# Refining a nanobody against 4a-hydroxytetrahydrobiopterin dehydratase

Target sequence: MPQIPGWNIIEVDGIEQLTCSFAFKDYLSALNFVNQVANLAEEEDHHPEILLEWGKVTVSWWSHKIKGLHKNDLIAAAKTDSLFSE

Starting nanobody sequence: QVQLQESGGGLVQPGGSLRLSCAASGSISGVAVAGWYRQAPGKQREPVAISRGGGITNYAEPVKGRFTISRDNAQNKVYLQMNSLKPEDTAVYYCWLLFFDDPDDSWGQGTQVTVSS

Folding the sequences together gives this model.
């Protein structure tokens, strides 16, 4: 799996995750993005960690079953990017 | 089963420009991520330029401001415009595509770029 700049690989408790932060003008714009990612997660039955901060959302994808990264996490990351297009 | 073929490499003097082209054997409208990677002799393959969803692009620090990734869905091509080339840019350049509906990614076979006086 090649590195994709913009989505970083981090290790949390021995589990690799794909993580990216997205910037917004205010808290409510960031919350709207959180809701869009949540809807994506429900549609895909694949759920990320989402951290909401003022003007910033951090999304981390990983595959629980294998406790690590799979190509499906790359697809989820790409779909997350498409939600941000504003 | 999409096959990729890079072209546009060659020998160029420092400060010169090249435009790499990646021709896909099928439609690229469903591409989730398009990228250019490079591998210099004795080094690992590294990312150079990435086009992600939402119009997001990312560049490796050494090439920021000099390289531009783009794509033409009508011609099924992805491009890398390389300006102000330096000897450090000498490498084999590879095209890489990841599709939304197909977890199998695709790599090209590479094109050599040599920057030398």
């Amino acid at each position: 799996m090649p590195q994709i700049p913009g989505w970083n690989i981090i290790e949390v408790d021995g589990i690799e995750q794909l993580t990216c932060s997205f910037a917004f003008k205010d808290y409510l714009s960031a919350l709207n993005f959180v809701n869009q990612v949540a809807n994506l997660a429900e549609e895909e039955d694949h759920h990320p960690e989402i951290l909401l901060e003022w003007g910033k959302v951090t999304v981390s994808w990983w595959s629980h079953k294998i406790k690590g990264l799979h190509k499906n996490d790359l697809i989820a990351a790409a779909k997350t990017d498409s939600l941000f297009s504003e | 089963q999409v096959q990729l073929q890079e072209s546009g490499g060659g020998l160029v003097q420092p400060g010169g420009s090249l435009r790499l082209s990646c021709a896909a054997s099928g439609s690229i409208s469903g591409v989730a991520v398009a990228g250019w990677y490079r591998q210099a002799p004795g080094k690992q393959r590294e990312p150079v330029a990435i086009s992600r969803g939402g119009g997001i692009t990312n560049y490796a620090e050494p090439v920021k401001g000099r390289f531009t990734i783009s794509r033409d869905n009508a011609q099924n091509k992805v491009y890398l415009q390389m300006n102000s080339l330096k000897p450090e840019d000498t490498a084999v350049y590879y095209c890489w595509l990841l599709f939304f509906d197909d977890p199998d990614d695709s790599w090209g076979q590479g094109t050599q770029v040599t920057v030398s006086s």

The target is a bacterial 4a-hydroxytetrahydrobiopterin dehydratase. Its binding site consists mainly of an N-terminal loop, Pro2 to Trp7, and a helical stretch, Lys71 to Ser85. Nonpolar target residues such as Ile4, Leu74, Ile75 and Ala78 share this surface with the charged Lys71, Lys79 and Asp81.

The nanobody meets the site with its binding loops (CDRs) and part of its framework. Numbering is sequential along each chain, with no antibody scheme applied. All structures and binding effects here are computed, not measured. Each step mutates the reference, meaning the best nanobody so far.

## Step 1

Suppose V33F and N58D are swapped in. Is that an upgrade for binding?

Result: Yes, a large predicted upgrade, and this becomes the reference. In CDR1, Val33 only grazes target Ile4 and Ala78, whereas Phe33 rests against both and reaches target Trp7, Leu74 and Ala77. In CDR2, Asp58 touches target Pro5 as asparagine did. Elsewhere, binder Asp104 gains a salt bridge to target Lys71. The ring plausibly fills a nonpolar hollow too deep for valine, though the mutations are not tested separately.

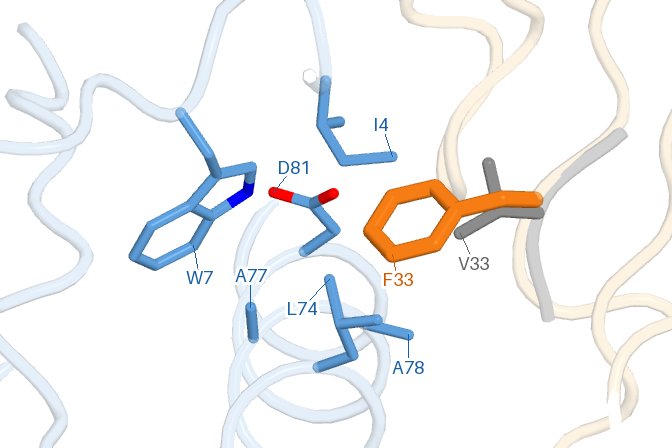
V33F is shown among target Ile4, Trp7, Leu74, Ala77 and Ala78, with the old side chain gray, the new one orange and target residues blue. In every panel, a dashed line is a polar contact in that particular model; a bond that most other predictions lack is treated as absent in the text.

## Step 2

What effect do I50F and D58P have on affinity?

Result: No discernible effect is predicted, so the reference stays. In CDR2, Phe50 keeps isoleucine's contacts with target Ile4 and Pro5, and Pro58 still meets target Pro5. The larger ring finds no new partner, while binder Phe33 loses target Trp7 and Leu74.

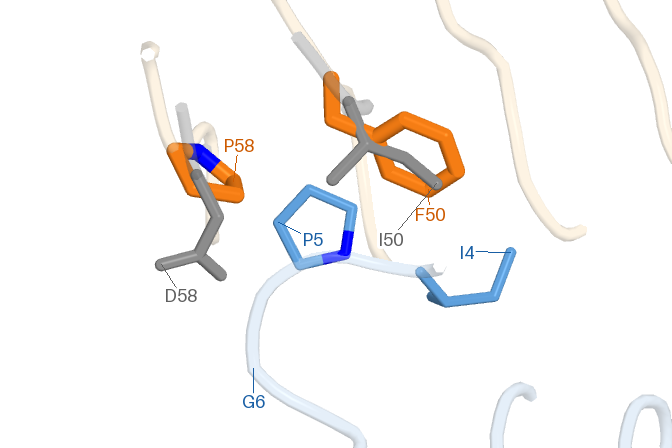
I50F and D58P are shown beside target Ile4, Pro5 and Gly6.

## Step 3

Is the variant with F100Y and P103I worth making for tighter binding?

Result: Probably not, as predicted binding looks unchanged. In CDR3, Tyr100 retains the contacts with target Ala78 and Lys79 and adds a hydrogen bond to target Ser82. Ile103, like proline, only brushes target Lys71. The new bond may merely replace one with water.

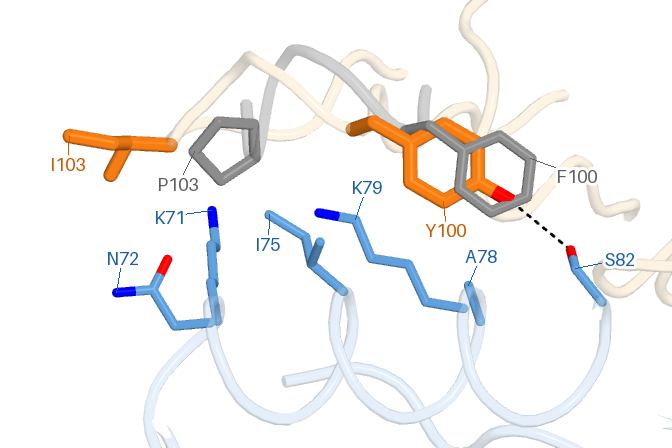
F100Y and P103I appear with target Lys71, Ala78, Lys79 and Ser82.

## Step 4

Would I50W, R52Y, D58I and L98Y make the nanobody bind any differently from the reference?

Result: Yes, it is predicted to bind far more weakly, in a different orientation. CDR2's Arg52 gives up its salt bridge to target Asp81, and Tyr52 lies against target Ile75. Trp50 and Ile58 now reach target Ala78, while CDR3's Tyr98 loses leucine's hold on target Leu74 and Ile75. The added bulk may not fit the original arrangement.

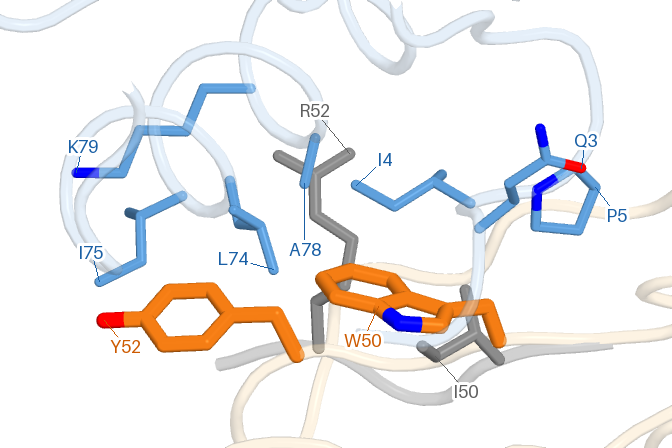
R52Y and I50W are shown near target Ile4, Pro5, Ile75 and Ala78, with the old binder laid onto the new pose.

## Step 5

What is the impact of F33Y and F99V on binding strength?

Result: Predicted binding strength falls sharply. Tyr33 forms hydrogen bonds to target Asp81 and the backbone of target Ala78, but loses target Trp7, Leu74 and Ala77. CDR3 position 99 skims target Ile75 before and after. Satisfying the hydroxyl may draw the ring out of its nonpolar seat, although Val99 could also contribute.

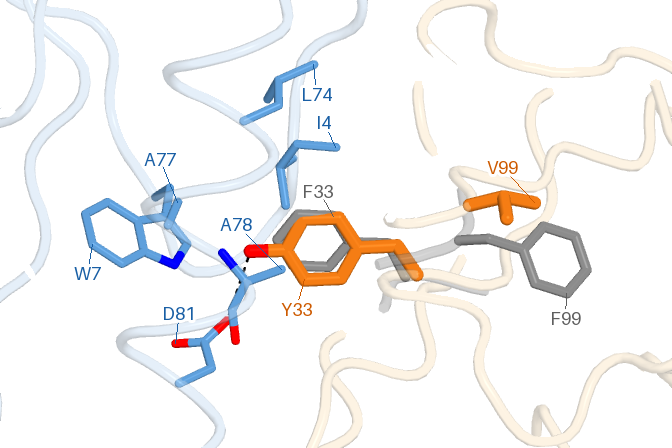
F33Y and F99V appear with target Ile4, Trp7, Ala78 and Asp81.

## Step 6

Suppose Y59H and D105F are introduced. Would binding be upgraded?

Result: No, this is a predicted downgrade. In CDR3, Phe105 trades aspartate's salt bridge to target Lys71 for contacts with target Met1, Pro2 and Leu74. In CDR2, His59 loses tyrosine's faint touch on target Pro5. The added nonpolar contact apparently fails to repay what the pair removes.

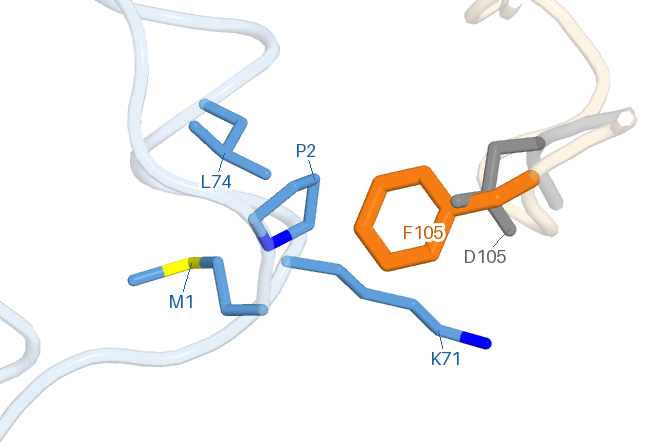
D105F is shown with target Met1, Pro2, Lys71 and Leu74.

## Step 7

How do F33I and F100Y affect affinity?

Result: Computed affinity decreases. Ile33 keeps target Ile4, Leu74 and Ala78 but misses target Trp7 and Ala77. Tyr100 holds target Lys79 and loses Ala78. Since F100Y is tolerated in step 3, the smaller, branched side chain at 33 is the likelier cause.

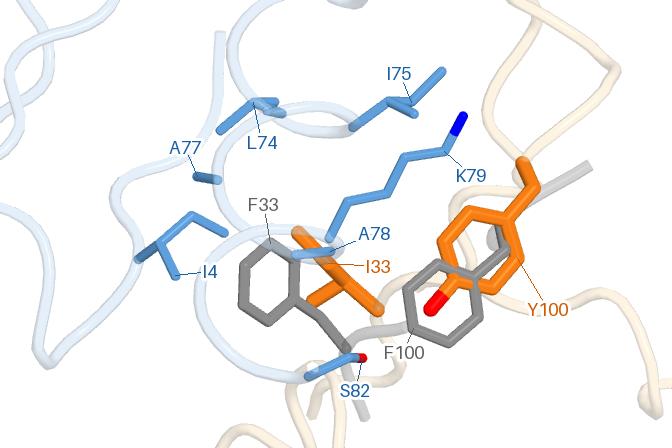
F33I and F100Y appear near target Ile4, Leu74, Ala78 and Lys79.

## Step 8

If tighter binding is the goal, is the variant with R52H and D58T worth synthesizing?

Result: No, it is predicted to bind far worse. No reliable complex emerges, so the new contacts are unknown. In the reference, Arg52 pairs with target Asp81 and Asp58 touches target Pro5. Histidine, shorter and mostly uncharged, is probably a poor substitute in that salt bridge.

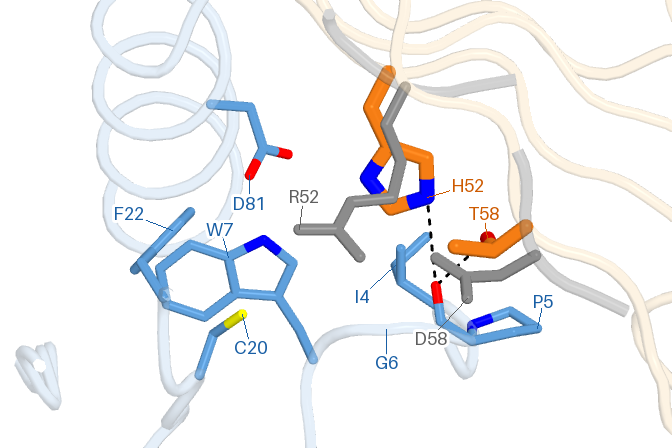
R52H and D58T are shown with target Pro5, Gly6, Trp7 and Asp81.

## Step 9

Would I50V and F99L change how the nanobody binds relative to the reference?

Result: Yes, it is predicted to bind more strongly, and both mutations carry forward. Val50 meets target Ile4 and Pro5 as isoleucine did, and Leu99 remains at the fringe of target Ile75. Binder Asp104 loses its salt bridge to target Lys71. Both side chains shrink and stay nonpolar, but the contacts do not explain the gain.

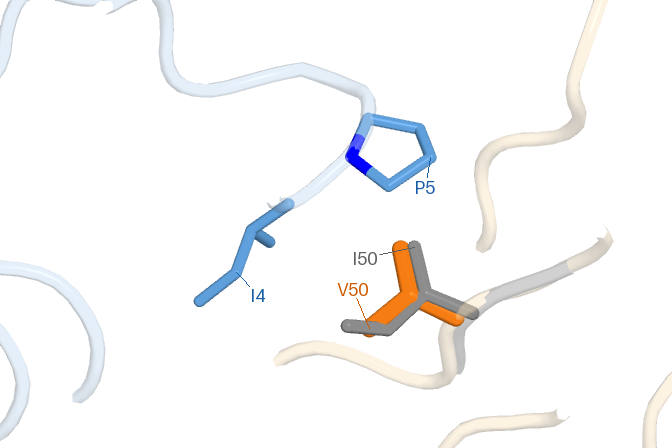
I50V is shown beside target Ile4 and Pro5.

## Step 10

What do R52M, L98F, F100Y and D105E do to binding strength?

Result: Modelled binding strength drops steeply, and the nanobody cannot be placed with confidence. Uncharged methionine cannot reproduce Arg52's salt bridge to target Asp81, and phenylalanine may crowd Leu98's place on target Leu74 and Ile75. These seem likelier causes than the previously tolerated Tyr100 or the change at 105, which scarcely reaches the target in the reference.

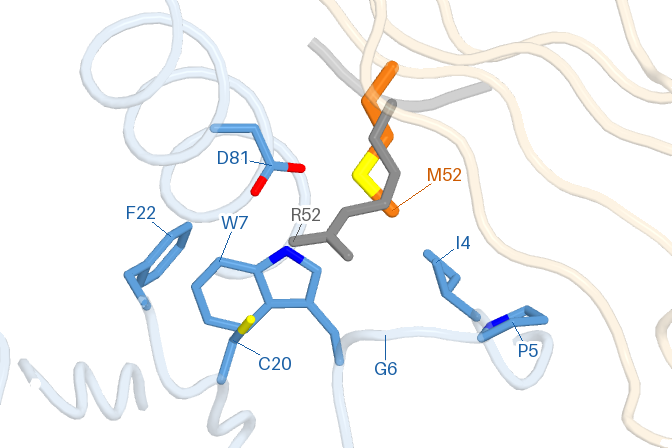
R52M appears near target Gly6, Trp7 and Asp81, with the variant laid onto the earlier design's pose.

## Step 11

Suppose the nanobody receives F33L and D104P. Is that an upgrade?

Result: No, a large downgrade is predicted. Leu33 retains target Ile4 and Ala78 but loses target Trp7, Leu74 and Ala77, and binder Phe100 also slips off target Ala78. Position 104 grazes target Lys71 either way. Nonpolar character alone seems insufficient at 33, though proline might also distort CDR3.

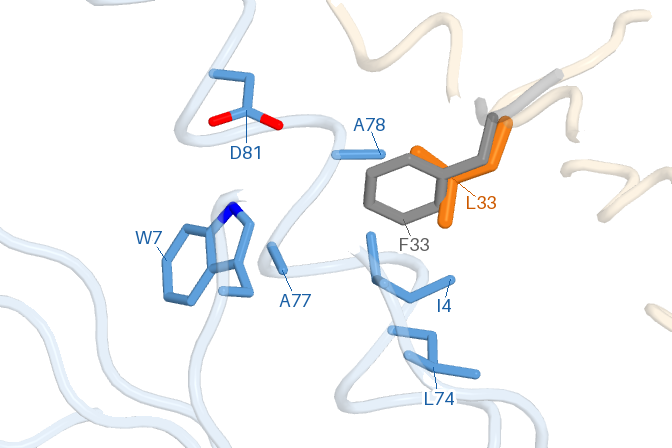
F33L is shown among target Ile4, Trp7, Leu74, Ala77 and Ala78.

## Step 12

How does affinity respond to L99F and P103E?

Result: Predicted affinity shows no clear change, and the reference stays. Phe99, like leucine, only skims target Ile75, and Glu103 loses proline's slight contact with target Lys71. Binder Asp104 regains its salt bridge to that lysine. Both mutated positions are peripheral, which may explain their tolerance.

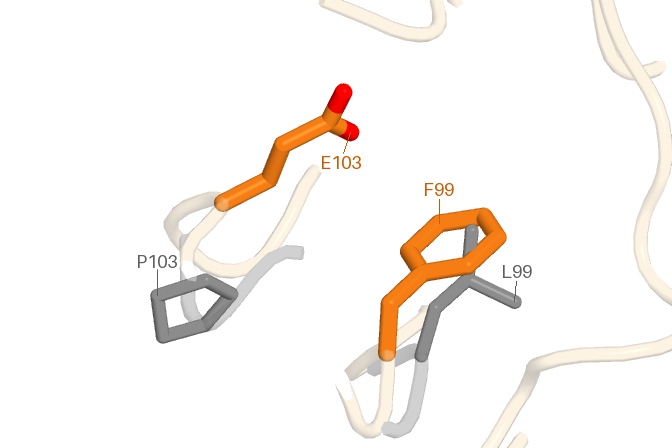
P103E and L99F are shown with no target residue close enough to draw.

## Step 13

Is a variant carrying G54F and D58E worth making to tighten binding?

Result: No, it is expected to bind far worse. In CDR2, Phe54 keeps glycine's backbone hydrogen bond to target Ser85 and also leans on that residue. Glu58 keeps target Pro5 but loses Gly6. Binder Phe33, Val50 and Ile56 lose target Trp7, Ile4 and Phe84, respectively. Replacing a flexible glycine with a bulky ring may shift the loop.

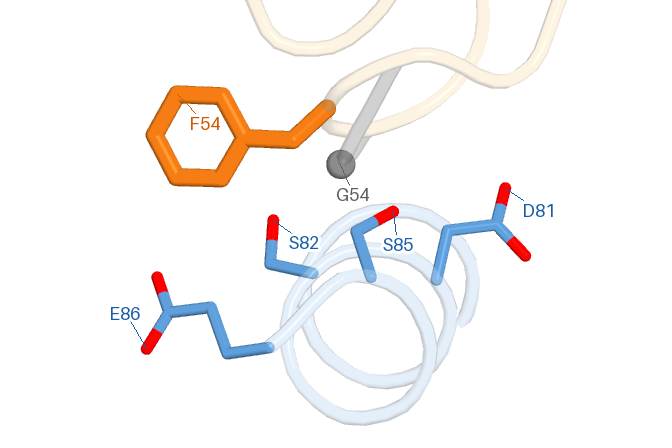
G54F appears beside target Asp81, Ser82, Ser85 and Glu86.

## Step 14

Would binding differ from the reference with R52K, G54H, I56H and D105Y?

Result: Yes, predicted binding is far weaker. Lys52 preserves the salt bridge to target Asp81 but lacks arginine's contacts with target Gly6 and Trp7. His54 touches target Ser82 and loses the backbone bond to target Ser85, while His56 lets go of target Asp81 and Phe84. Tyr105 settles against target Pro2 and Leu74. Keeping the charge at 52 is not enough to rescue this combination.

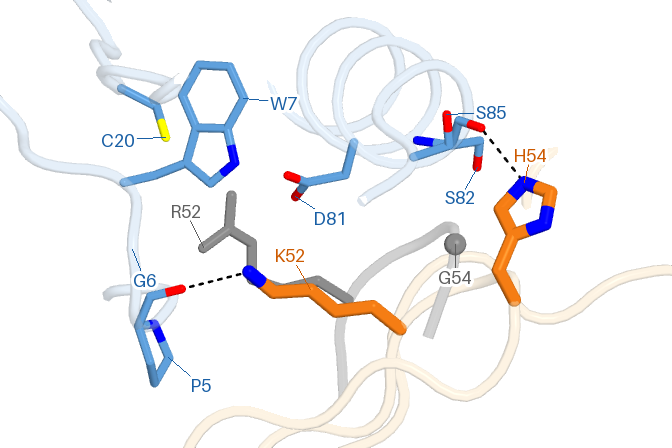
R52K and G54H are shown with target Pro5, Asp81, Ser82 and Ser85.

## Step 15

What impact do V50I and D58N have on binding strength?

Result: Computed binding strength is essentially unaffected, so the reference stays. Ile50 still meets target Ile4 and Pro5, and Asn58 keeps target Pro5 while losing Gly6. Both mutations restore starting residues, which suggests that the gain in step 1 owes more to Phe33 than to Asp58.

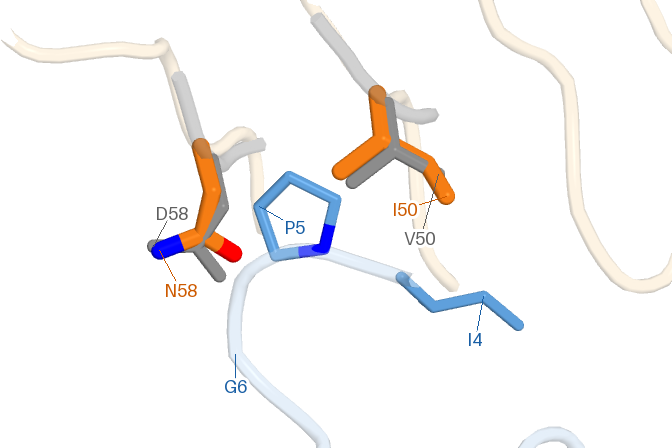
V50I and D58N appear beside target Ile4, Pro5 and Gly6.

## Step 16

Suppose F33I, G55S, I56L and Y59F go in together. Would that upgrade binding?

Result: No, it is a large predicted downgrade. Ile33 loses target Trp7, Leu74 and Ala77. Leu56 preserves the contacts with target Asp81 and Phe84, while Ser55 and Phe59 give up only marginal ones. The loss again fits a need for phenylalanine at 33, though the CDR2 changes may add to it.

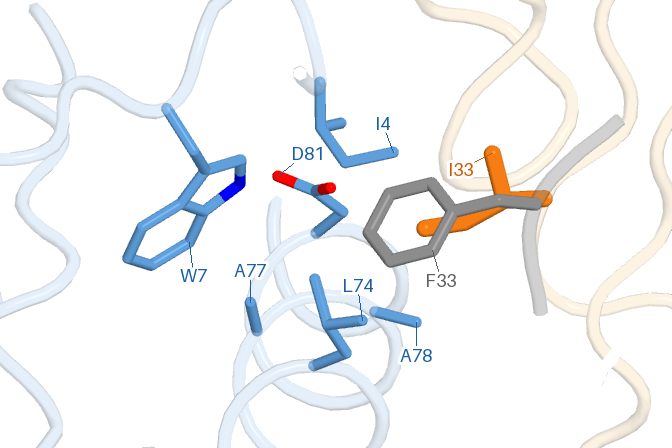
F33I is shown among target Ile4, Trp7, Leu74, Ala77 and Ala78.

## Step 17

What happens to affinity with F33G, G54D, L98E and F100Y?

Result: Predicted affinity decreases greatly, with no dependable bound structure. Gly33 removes the ring that lay between the target's loop and helix, and Glu98 puts a charge where leucine met target Leu74 and Ile75. Either could undermine the nonpolar core, and the effects of Asp54 and Tyr100 cannot be separated from theirs.

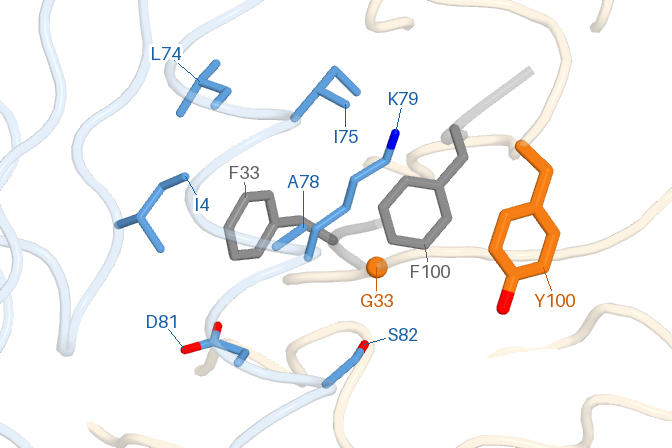
F33G and F100Y appear near target Ile4, Leu74, Ala78 and Lys79, with the variant laid onto the earlier design's pose.

## Step 18

For tighter binding, is the variant with G30N, D58S, F100Y and P103E worth synthesizing?

Result: Yes, it likely is, as predicted binding improves, and it becomes the reference. Where Pro103 only brushed target Lys71, Glu103 makes a backbone hydrogen bond, and binder Gly54 gains one to target Ser82. Tyr100 keeps target Ile75, Ala78 and Lys79, Ser58 keeps target Pro5 but not Gly6, and CDR1 position 30 still makes no lasting contact. The new bonds may outweigh lost contacts with target Trp7 and Phe84, but no single mutation can take the credit.

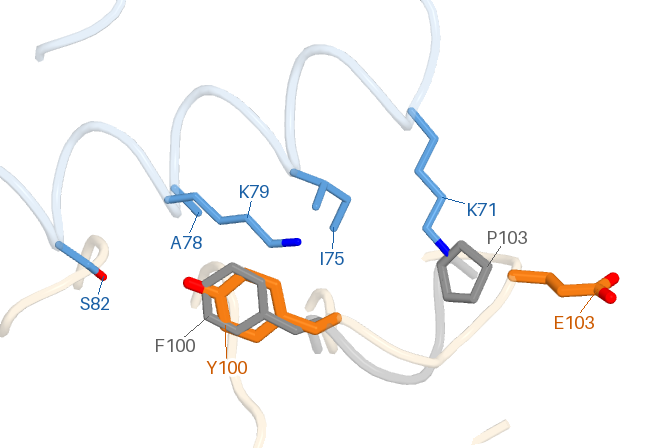
F100Y and P103E are shown with target Lys71, Ile75, Ala78, Lys79 and Ser82.

## What this target wants from a binder

The best design comes from step 18 and is predicted to bind far better than the start, with a confidently modelled interface. It carries G30N, V33F, I50V, N58S, F99L, F100Y and P103E.

Final nanobody sequence: QVQLQESGGGLVQPGGSLRLSCAASGSISNVAFAGWYRQAPGKQREPVAVSRGGGITSYAEPVKGRFTISRDNAQNKVYLQMNSLKPEDTAVYYCWLLLYDDEDDSWGQGTQVTVSS

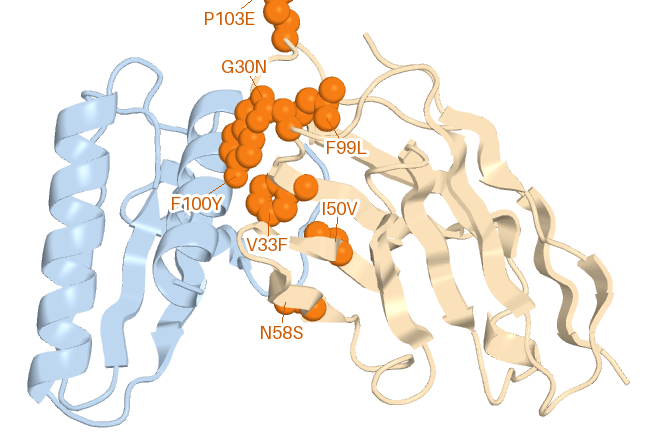
The whole final complex is shown with the target pale blue, the binder pale orange and the side chains that differ from the start as orange spheres.

The predictions favor phenylalanine at binder position 33, against target Ile4, Leu74, Ala77 and Ala78, and arginine at 52, paired with target Asp81. They also favor leucine at 98, on target Leu74 and Ile75, and glycine at 54, whose backbone bonds to target Ser82 and Ser85. Every variant replacing one of these fares worse, although always alongside other mutations.

Around this core, phenylalanine or tyrosine suits binder position 100 on the target helix, and a modest nonpolar side chain suffices at 50. Binder Tyr37, Pro47, Trp96 and Trp107 hold the target's N-terminal loop, but alternatives there are untested. Binder positions 58, 99 and 103 accept more than one residue.

The predictions argue against shrinking the ring at 33 or giving it a hydroxyl, replacing arginine at 52, and adding bulk or charge at 54 or 98. New hydrogen bonds appear useful only while the nonpolar core and the arginine salt bridge stay in place.